The target is ribosomal RNA large subunit methyltransferase H from Gammaproteobacteria.

Target sequence: MDNTVKIDIITIGDKLPNWANEAVFDYQKRFHSMADFSLSIKAIAPKKRTKTANISNIVAAESAALIAAIPNHYHAIALDVAGQQMSSEALATQLDNYHSQGDNLAILIGGPDGFDDTVRQRVDGRWSVSRLTLPHPLVRVLIVETLYRSVSILHQHPYHRASTMR

Starting nanobody, numbered sequentially along the chain: QVQLVESGGGSAQPGGSLRLSCAVSGSNFTLLAVGWFRQAPGKQRELVARIIKITGETNYADSVKGRFTISRDNGWNTVYLQSNSLKPEDSAVYYCNVQSINIRTGREQDYWGQGTQVTVSS

The two are predicted to dock like this:
Amino acid sequence: MDNTVKIDIITIGDKLPNWANEAVFDYQKRFHSMADFSLSIKAIAPKKRTKTANISNIVAAESAALIAAIPNHYHAIALDVAGQQMSSEALATQLDNYHSQGDNLAILIGGPDGFDDTVRQRVDGRWSVSRLTLPHPLVRVLIVETLYRSVSILHQHPYHRASTMR
Amino acid sequence: QVQLVESGGGSAQPGGSLRLSCAVSGSNFTLLAVGWFRQAPGKQRELVARIIKITGETNYADSVKGRFTISRDNGWNTVYLQSNSLKPEDSAVYYCNVQSINIRTGREQDYWGQGTQVTVSS
């Protein structure tokens, strides 16, 4: 049996500026070197926002797409400004629990107008990266960095802190 | 929160063996790594052996490679240091060290045992 915890980021937003794509790719590559964890990103194209568009219908369609993409038997967490703020250490504890139980994790990120209550009702919890209003590309970079830092804590990799362990 | 109790120390002849044990108990912590350190009189505390919980990766001081083995039970309730081919220079107080995350505070926190004496006759 594979002991790897699969972490799937499922996000509305299939296009990022080059700097964000490069940062996300770099952290995904670093996960390749870490035992017991893998990171994949499934990006879903956002619905077009025209001047006459009904935003509620767009958000509902994007929310349904996020939910439909959750693999069977995954724990699901939504990124939500109102969610629980988690330190890298707290996230490491959660990842350790998933590893011990043989569980996988899906992290849902809404589009420009967020997601609706169907996502909130479907997921097992909600996390906040920051209470600050942040642009979409930066949120994507921050979540992948935070996940890598949390895995680095579990692996005791020097990335997470100055080397105080000798 | 976390208590560490070392045992298995004592006296040995050169070439002999001792098995050190560290009982790890407590609650509300996430275990990251367990190590054995030692300190001889007048010397700085040094790492002897370490094992990382998630990967099982081990590290040993050069002075003990091939002679000492760190291991644990399945539940990480007890961690061992099998110390073979002992030399007088292995004489020291041996300390168990646990690196953890305190679940209540979310902060990394280290714990140390009180130490167990190992004395190898010269």

All structures and outcomes here are computed predictions, not laboratory measurements.

## Mutant 1: Q99N and E108L

When Q99N and E108L are introduced into the starting nanobody's CDR3, predicted binding improves. Binder Glu108 forms a salt bridge with target Arg161 and a hydrogen bond with target His160, but also sits near the target's negatively charged Glu89. Leu108 gives up both bonds and only grazes target Ile153 and His160. Binder Asn99 keeps glutamine's hydrogen bond to target Gln156 but loses target Met165, while binder Ala33 gains contact with Gln156.

Relief of charge repulsion may outweigh the lost bonds, although neither mutation is tested alone. This mutant becomes the current lead.

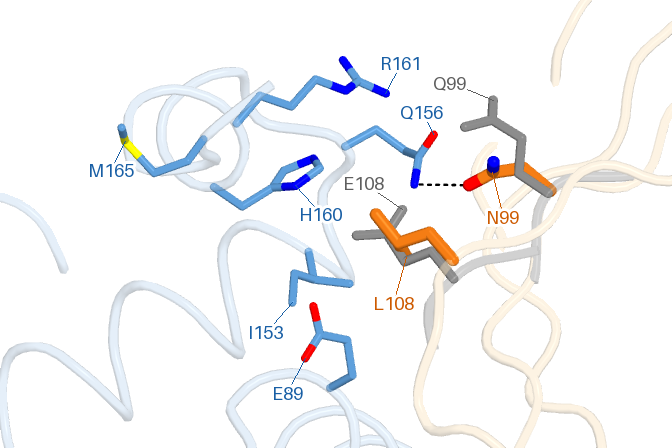
E108L and Q99N near target Glu89, Gln156, His160 and Arg161, with old side chains gray, new ones orange and target residues blue. Only one of the repeated predictions is pictured each time, with dashes for its possible hydrogen bonds; a bond that most other predictions lack is treated as absent in the text.

## Mutant 2: A33S and G106N

With A33S and G106N, predicted binding goes up. In CDR1, Ser33 still rests against target Gln156 as alanine does, and adds a hydrogen bond to it. In CDR3, Gly106 hardly reaches target Glu89, whereas Asn106 has a side chain to lay against target Ala90. Either addition could explain the gain, which comes despite binder Thr30 losing its packing against target Thr93. Both mutations are carried forward.

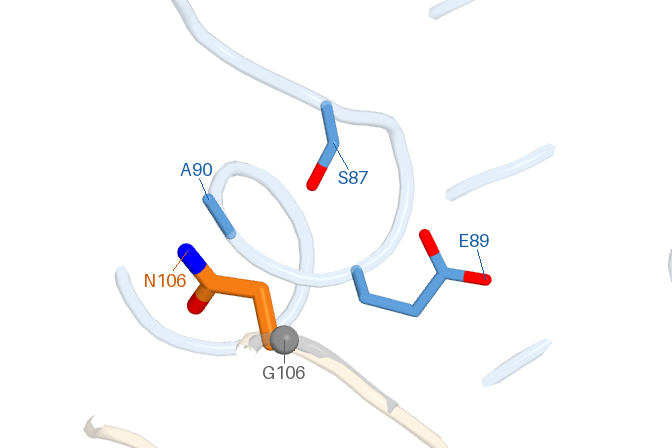
G106N beside target Ser87, Glu89 and Ala90.

## Mutant 3: T55S

Checked in silico, T55S looks like an upgrade. Thr55 in CDR2 leans on target His155, while the smaller serine only brushes that residue and target Asp36. The neighboring binder Ile54, however, gains contact with Asp36. Removing a methyl group may let the loop settle more comfortably. Ser55 joins the current lead.

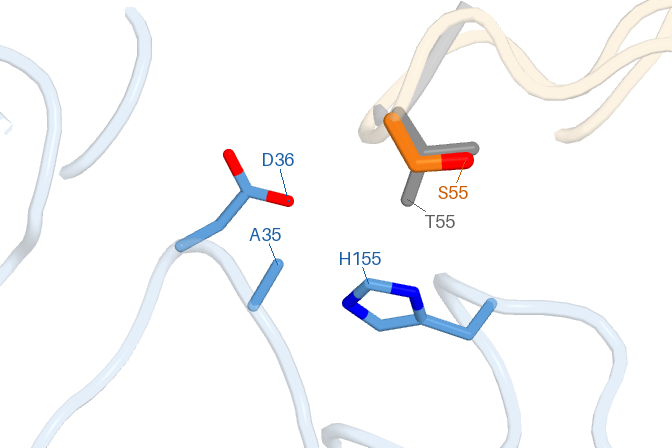
T55S with target Ala35, Asp36 and His155.

## Mutant 4: I101L

The short version for I101L: the model expects worse binding. This CDR3 residue keeps its contact with target Glu89 and adds target Ile153, but binder Leu108, which rests on Glu89 in the current lead, loses that contact. Moving the side chain's branch point may disturb how the loop's residues fit together. The lead keeps Ile101.

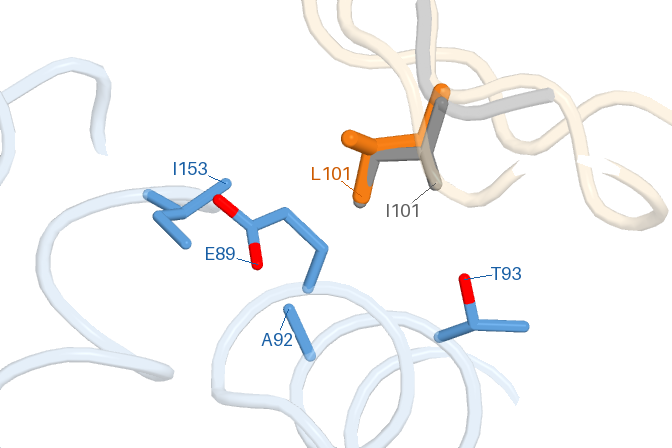
I101L among target Glu89, Ala92, Thr93 and Ile153.

## Mutant 5: S33R and N99T

Per the model, binding after S33R and N99T moves downward from the current lead. Binder Ser33's hydrogen bond to target Gln156 gives way to a glancing contact from arginine, which may be too long for this spot. Binder position 99 by now only skims Gln156, as either asparagine or threonine, and binder Leu108 loses target Glu89. The missing hydrogen bond is a plausible cause, though not isolated. Neither mutation is kept.

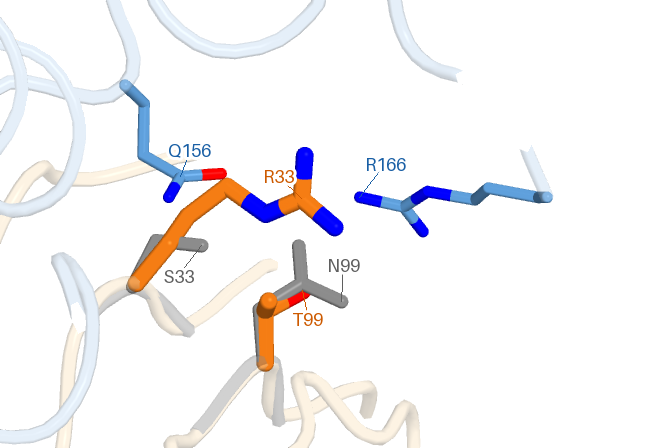
S33R and N99T near target Gln156 and Arg166.

## Mutant 6: S55R

When S55R is introduced into the current lead, predicted binding is greatly weakened. Binder Ser55 lies just within reach of target Asp36 and His155. With arginine, the nanobody cannot be placed reliably, so its new contacts are unknown. Since serine also outperforms threonine, this position probably has little spare room. Ser55 stays.

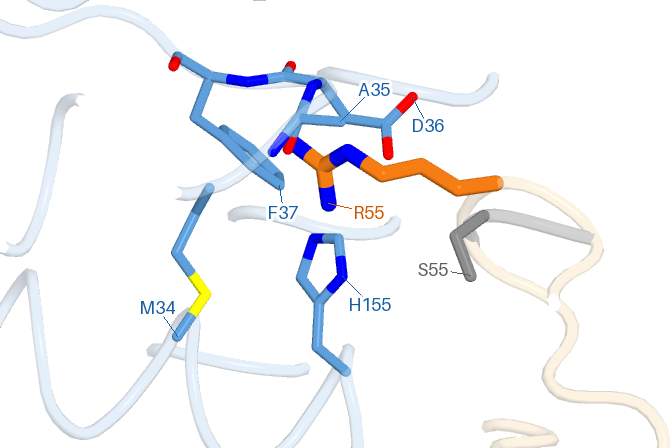
S55R laid onto the current lead's pose, near target Asp36, Phe37 and His155.

## Mutant 7: L32F

With L32F, predicted binding goes down sharply. Leu32 in CDR1 nestles against target Ile153, Leu154 and Gln156. Phenylalanine keeps the first two but trades Gln156 for target Ala92. In CDR3, Leu108 gains target Ile153 while Asn106 loses target Ala90. The ring may be the wrong shape for this hydrophobic patch, though these modest exchanges do not explain so large a drop. Leu32 is retained.

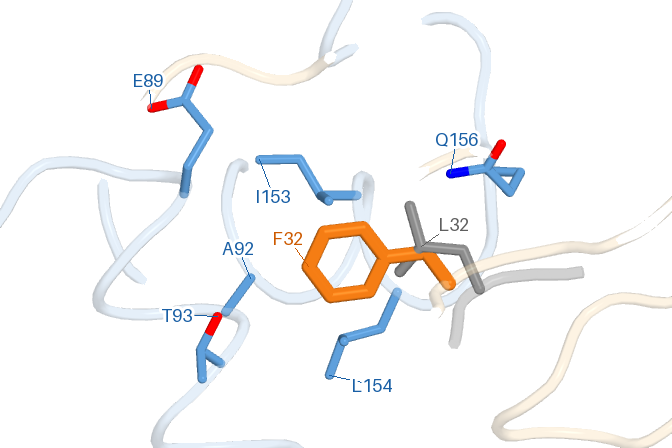
L32F with target Ala92, Ile153, Leu154 and Gln156.

## Mutant 8: N99Q and I101S

In silico, the pairing of N99Q and I101S looks like a major downgrade. The first restores the binder's original glutamine near target Gln156. The second replaces the isoleucine lying against target Glu89 with a small polar residue. Losing that nonpolar bulk may be costly, but no dependable complex emerges, and the two effects cannot be separated. The lead is unchanged.

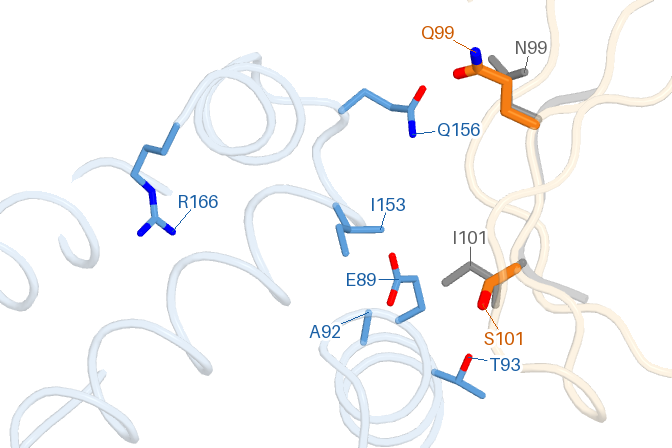
I101S and N99Q with target Glu89, Thr93, Ile153 and Gln156.

## Mutant 9: T30A and K53L

The forecast for T30A and K53L is much worse binding. In the current lead, Thr30 of CDR1 hydrogen-bonds to target Thr93 and rests against target Asp96. Lys53 of CDR2 forms a salt bridge with that aspartate and a hydrogen bond with target Ser100. Neither new side chain can make such bonds, so the mutant presumably loses its polar hold on this helix, although its placement is too uncertain to inspect. Both mutations are dropped.

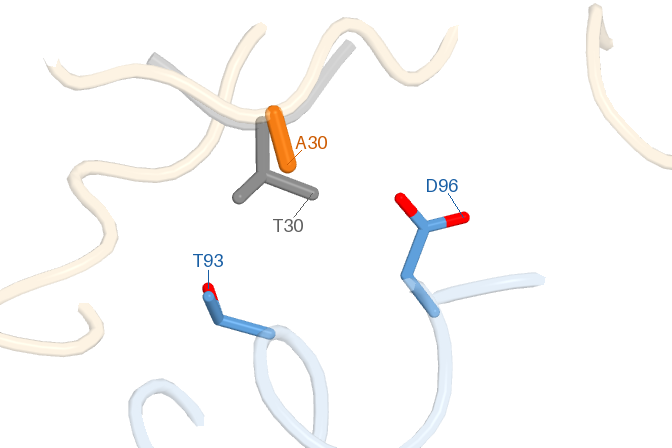
T30A laid onto the current lead's pose, beside target Thr93 and Asp96.

## Mutant 10: R50Q and I101T

After R50Q and I101T, modeled binding falls far below that of the current lead. Position 50 in CDR2 only grazes target Gln156, before and after. Binder Thr101 keeps isoleucine's contact with target Glu89 and even adds a hydrogen bond to target Thr93. The contacts do not explain the loss; removing a positive charge or making position 101 more polar might contribute. Neither mutation is adopted.

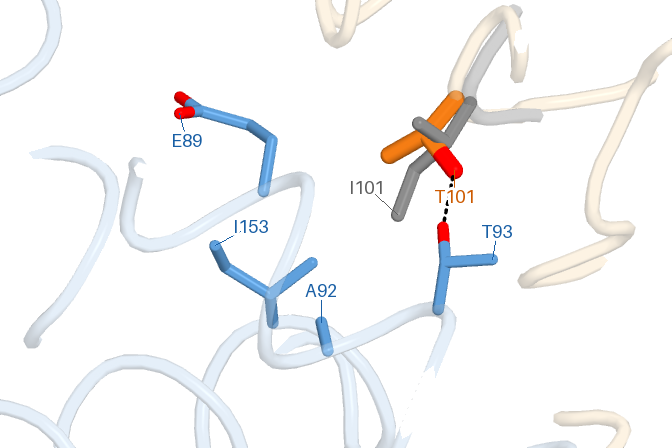
I101T among target Glu89, Ala92, Thr93 and Ile153.

## Mutant 11: N97Y and D110E

When N97Y and D110E are introduced into CDR3, predicted binding is left essentially unchanged. Binder position 97 makes no consistent contact with the target in either form. Nor does binder Asp110, and the longer Glu110 only just reaches target Met165. Both positions seem peripheral to the interface, and the current lead stays as it is.

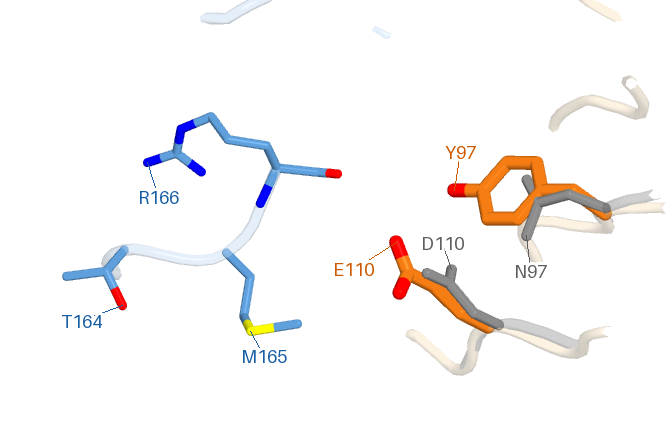
D110E and N97Y with target Thr164, Met165 and Arg166.

## Mutant 12: T30Y

With T30Y, computed binding drops steeply. Binder Tyr30 lies against target Thr93 and Asp96, exchanging threonine's hydrogen bond to Thr93 for bonds to target Asp96 and Asn97. Meanwhile, binder Lys53 loses its salt bridge to Asp96. The large ring may displace a charge pair worth more than the new bonds, which is why a mutation's neighbors deserve checking. Thr30 stays.

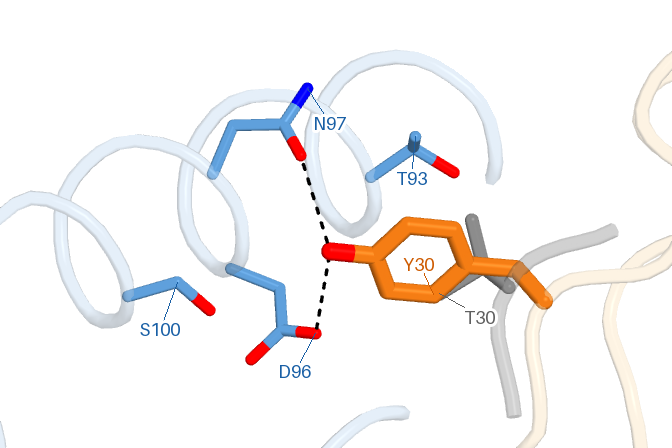
T30Y beside target Thr93, Asp96, Asn97 and Ser100.

## Mutant 13: I52K and N99I

Checked computationally, I52K with N99I looks like a severe downgrade. Ile52 in CDR2 sits against target His155 and Gln156. Lysine keeps His155 and hydrogen-bonds to its backbone, but leaves Gln156, which binder position 99 still only skims. Binder Leu32, Ile54 and Leu108 also lose target Ile153, Asp36 and Glu89, respectively. Packing thus appears to loosen across all three loops, though either mutation could be responsible. Both are discarded.

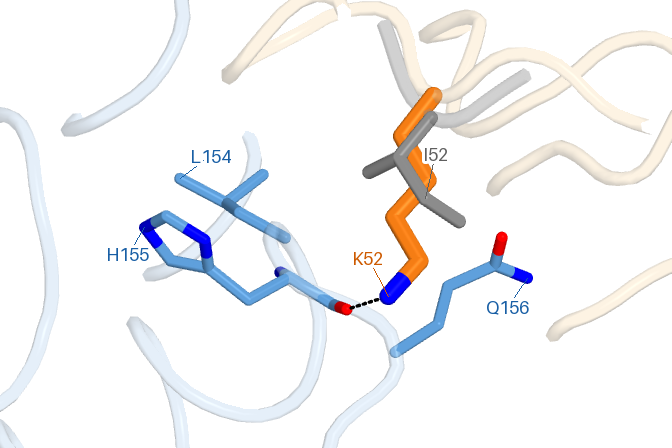
I52K with target Leu154, His155 and Gln156.

## Mutant 14: L32F and S55R

In short, L32F and S55R together are expected to bind far worse. They enlarge the binder residues facing target Ile153 and Leu154 at one site and target Asp36 and His155 at the other. The model finds no trustworthy arrangement from which to read new contacts. Each mutation is strongly unfavorable alone, and combining them brings no rescue, so the lead stands.

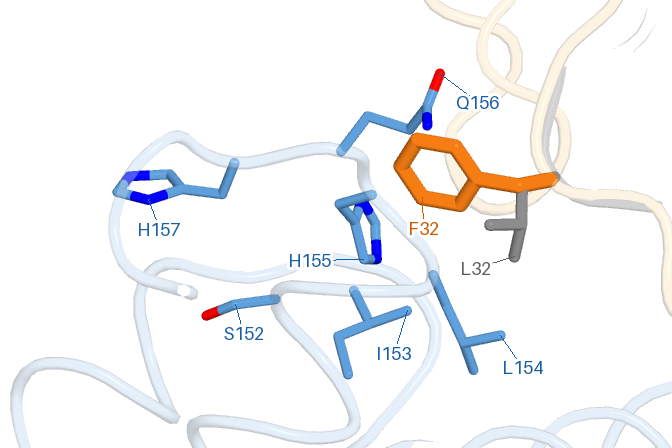
L32F laid onto the current lead's pose, near target Ile153, Leu154 and Gln156.

## Mutant 15: I52W

According to the model, binding after I52W moves downward. Binder Trp52 hydrogen-bonds to target Gln156 and the backbone of target His155, and binder Ile101 gains target Ile153. However, tryptophan keeps only the Gln156 half of isoleucine's packing. A snug aliphatic fit against His155 may matter more than extra hydrogen bonds. The lead retains Ile52.

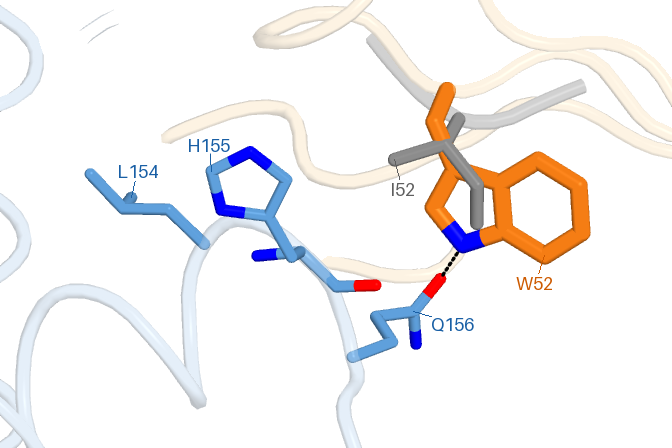
I52W beside target Leu154, His155 and Gln156.

## Mutant 16: L32M and N97S

When L32M and N97S enter the current lead, predicted binding is weakened. Binder Met32 keeps target Ile153 and Gln156 but misses target Leu154, and binder Ile52 loses Gln156. Binder position 97 still has no lasting target contact. Flexible methionine may fill the patch less well than branched leucine, though an indirect effect of N97S cannot be excluded. Neither is carried forward.

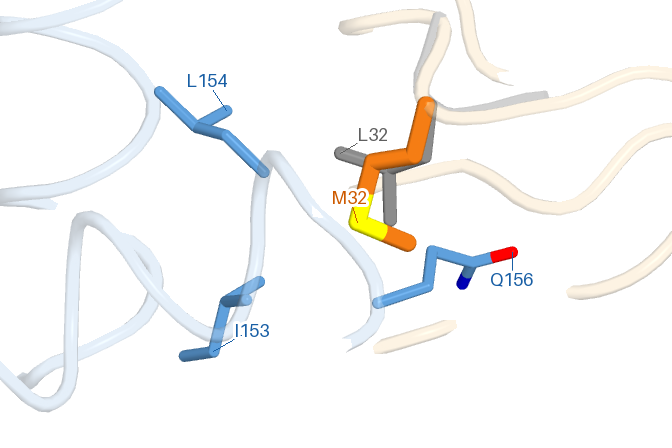
L32M with target Ile153, Leu154 and Gln156.

## Mutant 17: L32Q and R50P

With L32Q and R50P, modeled binding goes down, and the nanobody shifts on the target. Binder Gln32 hydrogen-bonds to the backbones of target Ile153, Leu154 and Gln156, but retains leucine's packing only with Leu154. Binder position 50, formerly brushing Gln156, now meets target Pro158. Binder Leu47 gains target Tyr159, and binder Asn99 bonds to target Arg161.

In exchange, binder Ser33 loses its hydrogen bond to Gln156 and binder Ile52 its packing there. The new arrangement apparently does not repay those losses, and either mutation could drive the shift. Both are set aside.

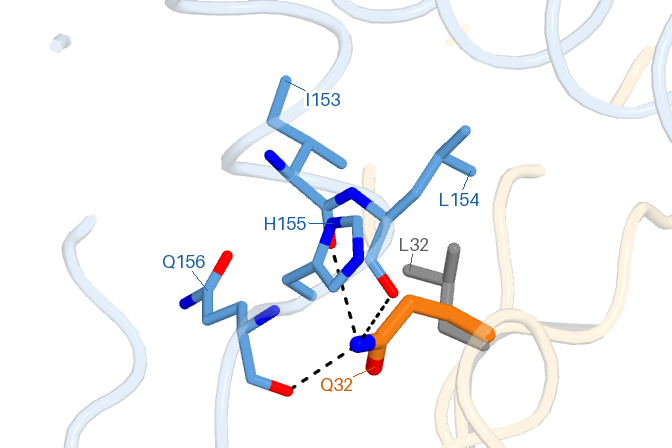
L32Q among target Ile153, Leu154, His155 and Gln156.

## The final design

The best design overall is mutant 3, which carries A33S, T55S, Q99N, G106N and E108L. It is predicted to bind far better than the starting nanobody, with moderate confidence in the modeled interface.

Final sequence: QVQLVESGGGSAQPGGSLRLSCAVSGSNFTLLSVGWFRQAPGKQRELVARIIKISGETNYADSVKGRFTISRDNGWNTVYLQSNSLKPEDSAVYYCNVNSINIRTNRLQDYWGQGTQVTVSS

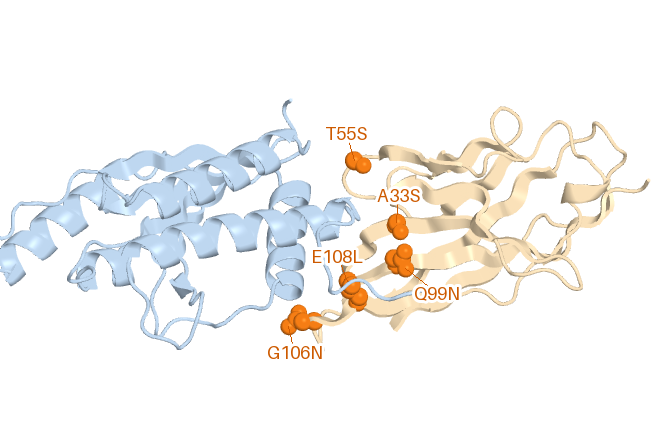
The whole final complex, with the target pale blue, the binder pale orange and side chains that differ from the start as orange spheres.

## What this target wants from a binder

Around target residues 153 to 156, the predictions favor branched aliphatic side chains at binder Leu32 and Ile52, with a small hydrogen-bonding Ser33 facing target Gln156. Binder Ile54, never varied, links this patch to target Asp36, Phe37 and His99. Beside it, position 55 does best as a small serine.

Along the target helix bearing Thr93, Asp96 and Ser100, they favor polar partners: compact Thr30 and positively charged Lys53. Near target Glu89 and Ala90, the preferred CDR3 has nonpolar Ile101 and Leu108 together with Asn106, though the gains at positions 33, 99, 106 and 108 all come from paired mutations.

The predictions argue against aromatic bulk at binder positions 30, 32 and 52, arginine at 55 and, more tentatively, a polar residue at 101 or a negative charge near target Glu89. They also caution against buying new hydrogen bonds at the cost of existing packing or the salt bridge to target Asp96.